Designing a small protein to bind an ammonia lyase

How does a small protein grip a surface that is part strand and part helix? A strand edge offers backbone hydrogen bonds that demand close alignment, while the neighbouring helix presents oily and charged side chains together. That is the problem posed by this site on 3-aminobutyryl-CoA ammonia lyase from Lentzea aerocolonigenes. Every structure and binding effect here, however believable, is a computed prediction and has not been measured.

The target sequence is: MTTASLRVRIGGEEGHYGGGLVDGARVLKLFGDVLTEITVRTDGDEGLLSEYTEVKFHAPVRPGDFIEARGSVVRETRLRRVVELTAHKVIAARPDKAETAAEVLAEPELVCTATATTVVPREGS

We start from this 84-residue minibinder: SKKFIVEFGGAEIEFEFDDDGSVRIRFRDFLNFGQSDLFYELLRLAMQALQDARNSDAEAVLKRFEKQADDEGKRNVKLEFKSS

Here is the predicted structure of the unmutated complex.
């Protein structure tokens, strides 16, 4: 079973409308990077994304948060890979305590789940 | 559910927002991740516009989105809301 993960800190410039929230597309971009690593590991190719299904945002993301994205292949056919994706907040910014305060969470907070289908481009695909 | 379609350079991305808060995203011509930064920026703008439209005048938000995308060189971007 092929898996991949990455962890990033969300930068201050990624805030939305001064409200300090990060657009959900940023999390999907992390998932794209995870998917790319998976398809490289499985197929030696960056692959193509056919769809995200059941994308669900469970919690907001703020600048200063650390997000860990994980993916694992749950189904394979000759040319398709189905990947389950999760993103968790592992360190939370705490602007309510102080401008630069942050907290390492004892239990990571689920931020986003999704399923993706990727395609291997070959043989007239 | 609500759908919108983003078209750019012959590519088409369909977003479908369901009542339970989930989203489905389909790519008609598949997205190459290694060359996808432009598509993710367009996705960011589209999702932002849809979120704003839930909370404000959707038509005005869509016009601002289309103008911003055009100003950033993302020509032929079209947004369309559909209810089910």
């Amino acid at each position: 079973m092929t898996t991949a993960s990455l962890r990033v800190r969300i930068g201050g410039e990624e805030g939305h409308y001064g409200g300090g929230l990060v657009d959900g597309a940023r999390v999907l971009k992390l998932f794209g990077d995870v998917l790319t690593e998976i398809t490289v590991r499985t197929d030696g190719d960056e692959g193509l994304l056919s769809e995200y299904t059941e994308v669900k945002f469970h919690a907001p993301v703020r600048p200063g948060d650390f997000i860990e994205a994980r993916g694992s292949v749950v189904r394979e056919t000759r040319l398709r890979r189905v990947v389950e994706l999760t993103a968790h907040k592992v360190i939370a910014a705490r602007p309510d305590k102080a401008e630069t305060a942050a907290e390492v969470l004892a239990e990571p907070e689920l931020v986003c789940t999704a399923t993706a289908t990727t395609v291997v481009p070959r043989e007239g695909s | 559910s609500k759908k919108f379609i983003v078209e750019f350079g012959g590519a088409e991305i369909e977003f479908e927002f369901d009542d339970d808060g989930s989203v489905r995203i389909r790519f008609r011509d598949f997205l190459n991740f290694g060359q996808s930064d432009l598509f993710y920026e367009l996705l960011r703008l589209a999702m932002q516009a849809l979120q704003d439209a839930r909370n404000s005048d959707a038509e005005a938000v869509l016009k601002r989105f289309e103008k911003q995308a055009d100003d950033e060189g993302k020509r032929n971007v079209k947004l369309e809301f559909k209810s089910s």

The binder's third strand pairs with the target's backbone at S50, Y52 and V55. A loop then crosses the target's L48 and L49, and the binder's first helix lies against the target's A25, L28 and K29. Replacements are always in the binder, and each round is compared with the current lead, initially this starting design.

We begin with Y40D+R44K, which is expected to reduce affinity. In the binder's helix, Y40 rests on the target's L28 and K29, and R44 on its D23 and A25. The variant has no reliable pose, so we cannot follow its contacts, though aspartate is plausibly a poor substitute for a ring covering leucine.

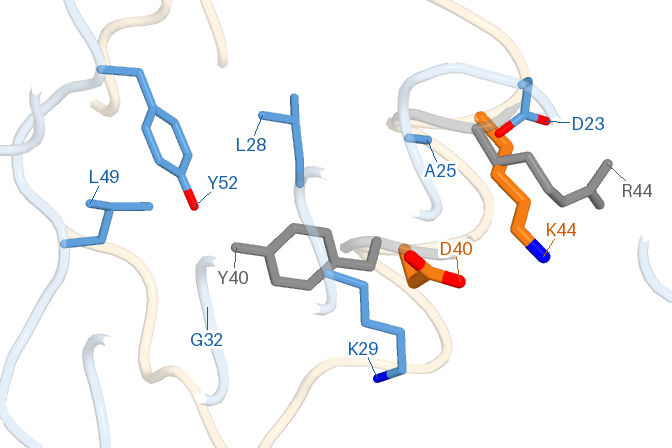
Y40D+R44K near target D23, A25, L28 and K29, with old side chains in gray, new ones in orange and target residues in blue. These views use one predicted model apiece and draw its polar contacts as dashes; the description keeps to bonds found in a majority of the models.

I25W+G34R is also expected to reduce affinity. Binder I25 pairs with the backbone of target Y52 and leans on that residue, while G34, in the helix, only grazes target E46. Both replacements add bulk and might crowd the interface, but no dependable pose emerges to show it.

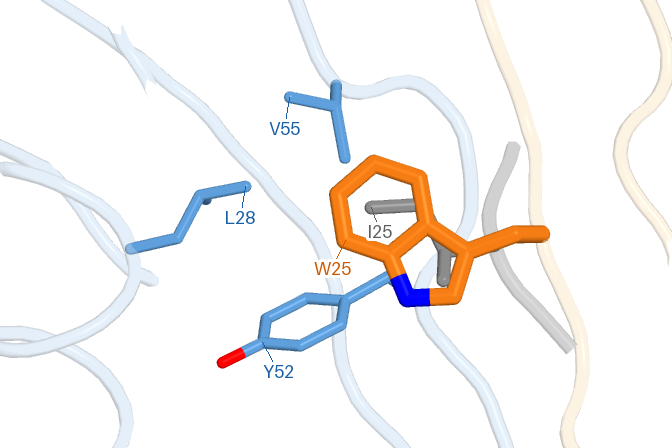
I25W with target L28, Y52 and V55.

For G21L+I25R+M47N, the expectation is a large reduction in affinity. Binder G21 merely brushes target V55, but I25 contacts target Y52, and the helix residue M47 covers target G24, A25 and F57. Making those two oily side chains polar may be costly, although the pose is too uncertain to tell.

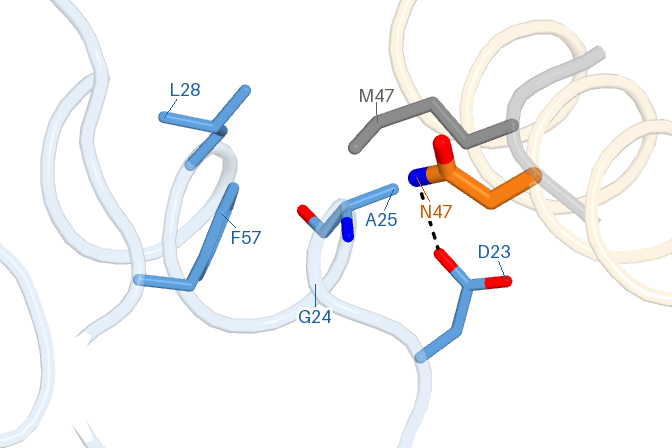
M47N with target G24, A25, L28 and F57.

Next comes S22W+R44N, expected to reduce affinity. On the binder's strand, a serine that scarcely reaches target V55 becomes a large ring, and asparagine may be too short to reach target D23 and A25 as R44 does. Again the binder cannot be placed with confidence.

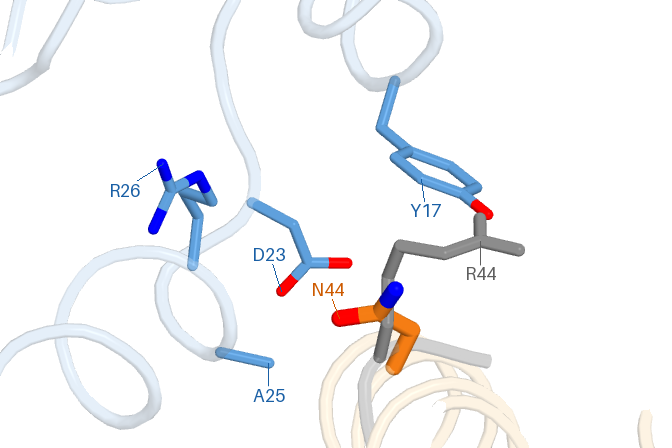
R44N with target Y17, D23, A25 and R26.

D52E is expected to leave affinity about the same. Neither acid makes lasting contact with the target from this helix position, so the starting design remains the current lead.

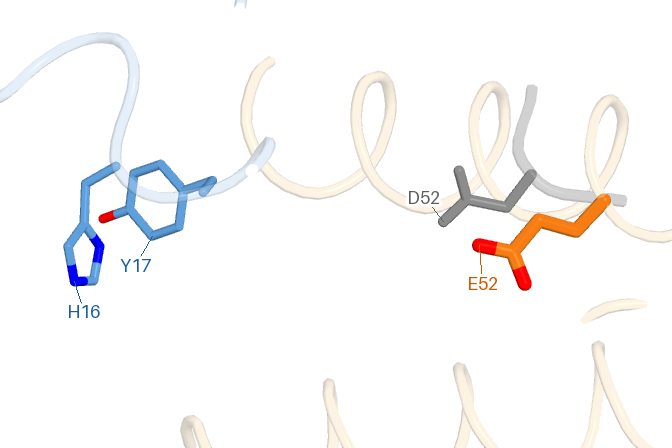
D52E with target H16 and Y17.

With V23I+F30P+M47L, affinity is expected to rise. Binder I23 keeps the backbone bond to target V55 and, one carbon larger, now reaches target F57. In the loop, P30 holds on to target L48 and S50 but lets go of V119, while L47 keeps only target A25 of methionine's partners. Isoleucine may be taking over the covering of F57, though we cannot divide the credit. All three carry forward.

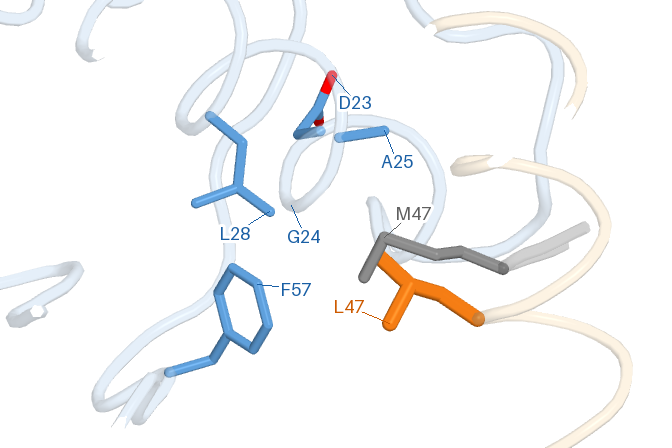
M47L with target G24, A25, L28 and F57.

L31V, on its own, is expected to enhance affinity. Both loop residues make the same backbone bond to target L49. Elsewhere, binder R26 gains contact with target E51, and binder D20 loses a salt bridge to target K56. These contacts offer no clear explanation, but valine favours an extended backbone and may steady the pairing. It joins the current lead.

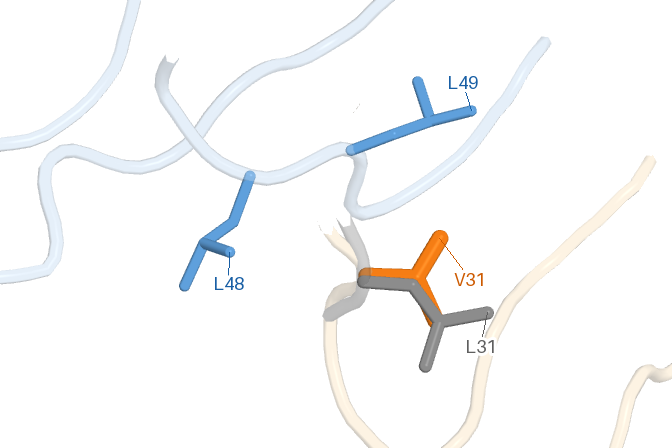
L31V with target L48 and L49.

Now take R26Y+F33W, where we expect reduced affinity. Tyrosine on the binder's strand still touches target E51, but cannot form arginine's salt bridge. In the helix, F33 lies on target G32 and L49, whereas tryptophan finds no stable contact. Either loss could matter, and we keep neither replacement.

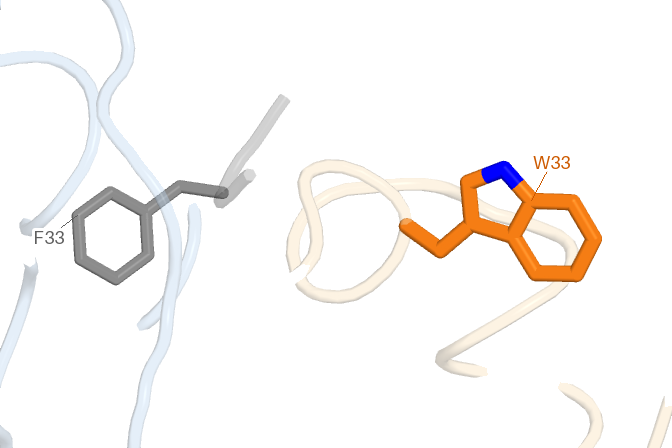
F33W, with the old binder laid onto the new pose and no target residue near enough to draw.

F33P+Q48R+Q51D is expected to make little difference to affinity. Proline preserves the contacts with target G32 and L49. Farther along the helix, two previously idle positions engage: R48 bonds to the backbone of target H16, touches Y17 and forms a salt bridge with D23, while binder D51 hydrogen bonds to target Y17. Exposed polar groups must give up water to pair, which may offset the gain. The current lead stands.

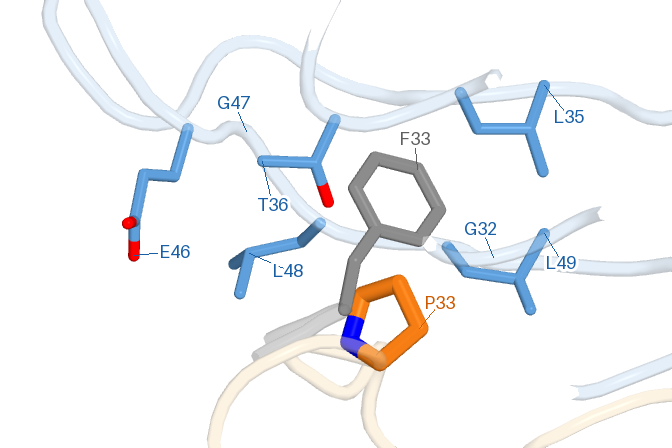
F33P with target G32, L35, T36 and L49.

A reduction in affinity is expected from R24L+P30M+Y40W. Leucine on the binder's strand settles on target T53, where arginine hardly touches. Methionine adds target L49 to the loop's contacts, and tryptophan extends from target K29 to A25 and R26. The added contact does not explain the result, and the variant is set aside.

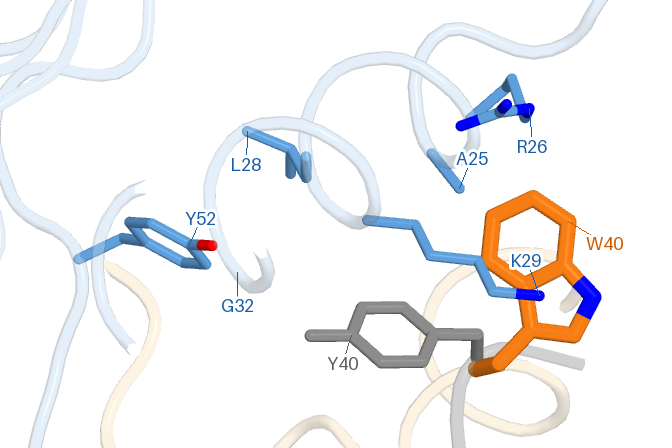
Y40W with target A25, R26, L28 and K29.

F33R+R44H is expected to enhance affinity. Where phenylalanine lies on target G32 and L49, arginine forms a salt bridge with target D33, hydrogen bonds to T36 and the G32 backbone, and touches E46. A positive hydrogen bond donor seems well suited to this acidic patch. Binder H44 shifts from target D23 and A25 to H16 and Y17. Binder Y40 also gains a hydrogen bond to target Y52, while binder D37 loses its salt bridge to target K29. The pair enters the current lead together.

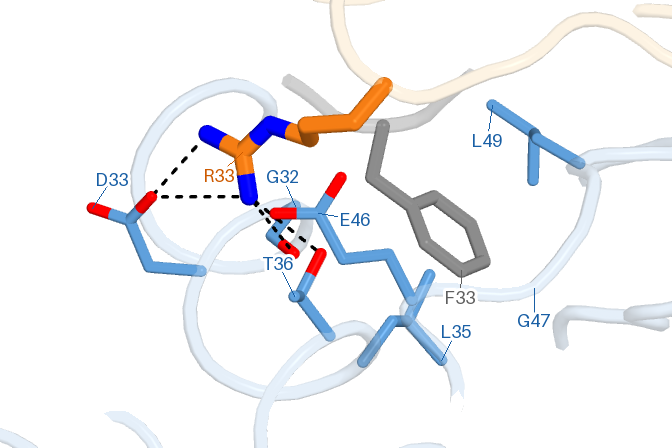
F33R with target G32, D33, T36 and E46.

With N32R+Y40M, we expect affinity to fall. Arginine in the loop makes firmer contact with target L48 than asparagine does. Methionine, however, retains only target L28, giving up tyrosine's contacts with K29, G32 and Y52, including the hydrogen bond. Losing that polar ring may outweigh the gain in the loop, and both replacements are dropped.

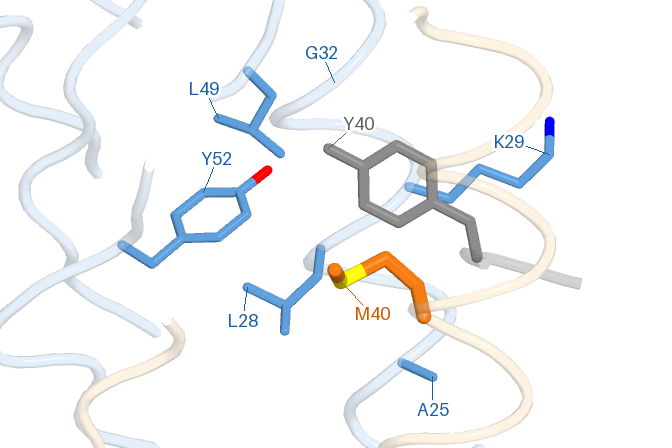
Y40M with target L28, K29, G32 and Y52.

I25L+R33Y is expected to reduce affinity sharply. Leucine keeps both the backbone bond and the contact with target Y52. Tyrosine, like tryptophan earlier, makes no sustained contact from position 33, so arginine's whole network disappears. Binder Y40 loses its hydrogen bond too. The missing arginine is the likelier cause, although leucine may contribute.

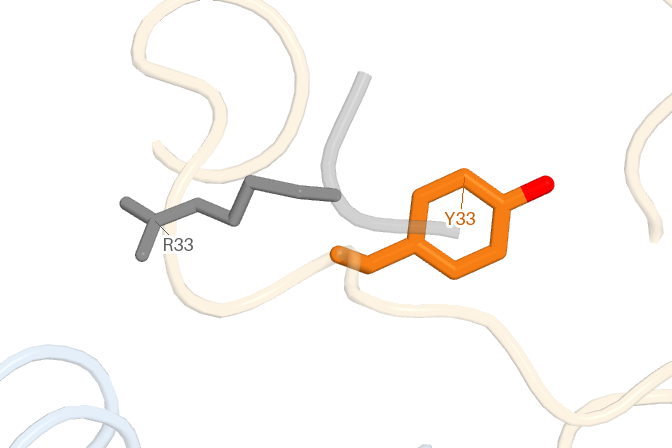
R33Y, with the old binder laid onto the new pose and no target residue within drawing range.

Another large reduction in affinity is expected for R26V+P30M+H44R. Valine abandons the salt bridge to target E51, and although binder R24 picks one up, it may be a poor substitute. Methionine adds target V119, while R44 leaves target H16 and Y17 and only skims A25. The current lead is unchanged.

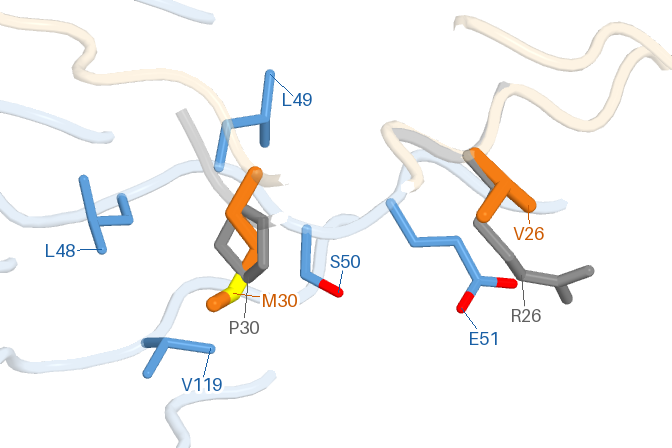
R26V+P30M with target L48, S50, E51 and V119.

Y40H+L42I is expected to enhance affinity. Histidine keeps the contacts with target L28 and K29 and the hydrogen bond to Y52. It gives up target G32 but adds a bond to the L28 backbone, suggesting that a compact polar ring fits well here. Neither residue at helix position 42 has a steady partner on the target, though an indirect effect is possible. Both replacements are kept.

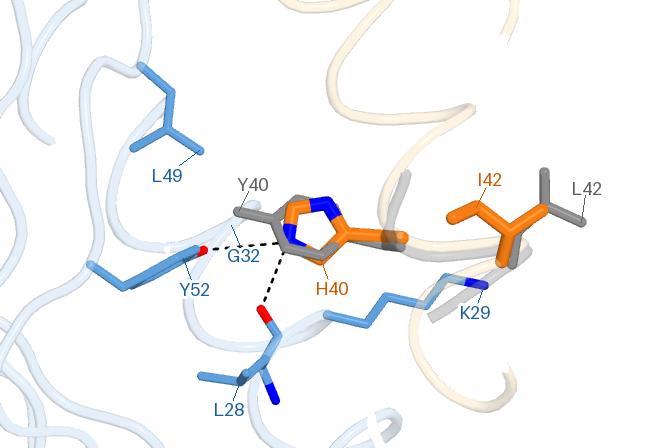
Y40H+L42I with target L28, K29, G32 and Y52.

The single replacement F27P is expected to reduce affinity. Binder F27 contacts target L49 and S50 and pairs with the S50 backbone. Proline, which has no backbone NH to donate, keeps only a touch on S50. Binder H40 also loses its bond to target L28, so the disruption seems to spread beyond the strand.

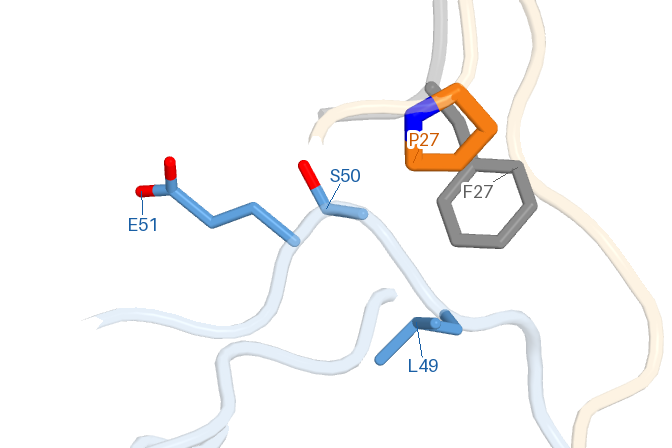
F27P with target L49, S50 and E51.

For D18R+H44R, reduced affinity is the expectation. R18, on the binder's second strand, makes a new bond to the backbone of target T53. R44 rests on target D23 and A25, whereas histidine by now barely meets the target. Yet binder I23 loses a backbone bond to target E54, the salt bridge to target E51 passes from binder R26 to R24, and binder D20 approaches the like-charged target E54. Disturbed strand pairing may explain the cost, and neither replacement stays.

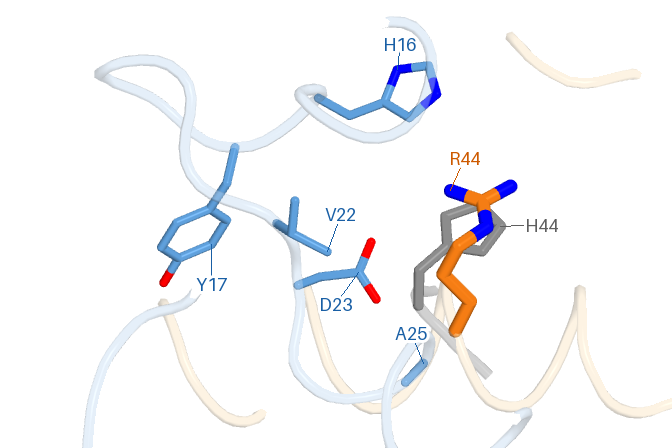
H44R with target V22, D23 and A25.

Q51D+K82L is expected to leave affinity essentially unchanged. Binder Q51 now touches target L21 and bonds to its backbone, and the shorter aspartate does neither. Loop position 82 has no regular target contact in either form. The glutamine's bond appears dispensable, and the current lead holds.

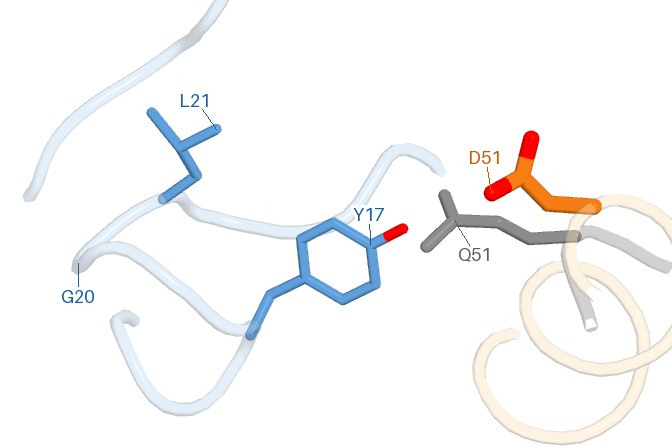
Q51D with target Y17, G20 and L21.

The best design overall therefore carries V23I+F30P+L31V+F33R+Y40H+L42I+R44H+M47L. Its interface is modelled with confidence, and its affinity is expected to be far higher than that of the start.

Its sequence is: SKKFIVEFGGAEIEFEFDDDGSIRIRFRDPVNRGQSDLFHEILHLALQALQDARNSDAEAVLKRFEKQADDEGKRNVKLEFKSS

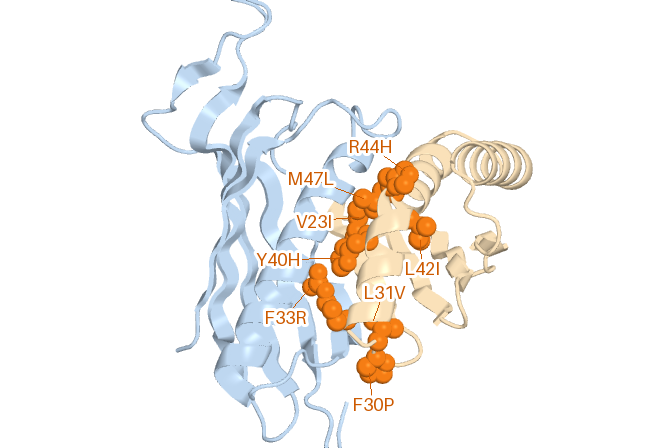
The whole final complex, with the target pale blue, the binder pale orange and side chains that differ from the start as orange spheres.

So what does this target want? The predictions favour unbroken backbone pairing from binder positions 23, 25, 27 and 31 to the target's stretch from L49 to V55. They favour branched oily side chains at 23, 25 and 31, phenylalanine at 27, proline in the loop at 30, and arginine at 26 facing target E51. Along the binder's helix, they favour arginine at 33 for target D33 and T36, a small polar ring at 40 between target L28 and Y52, and leucines at 43 and 47 over the oily surface around target A25. Histidine accompanies a gain at 44, though its role is unclear.

The predictions argue against proline at 27 and, less firmly because these replacements come in groups, against tryptophan or tyrosine at 33, bulk or charge at 25, and losing arginine at 26. Extra contacts appear to be worth little when they come at the expense of the strand pairing or these polar anchors.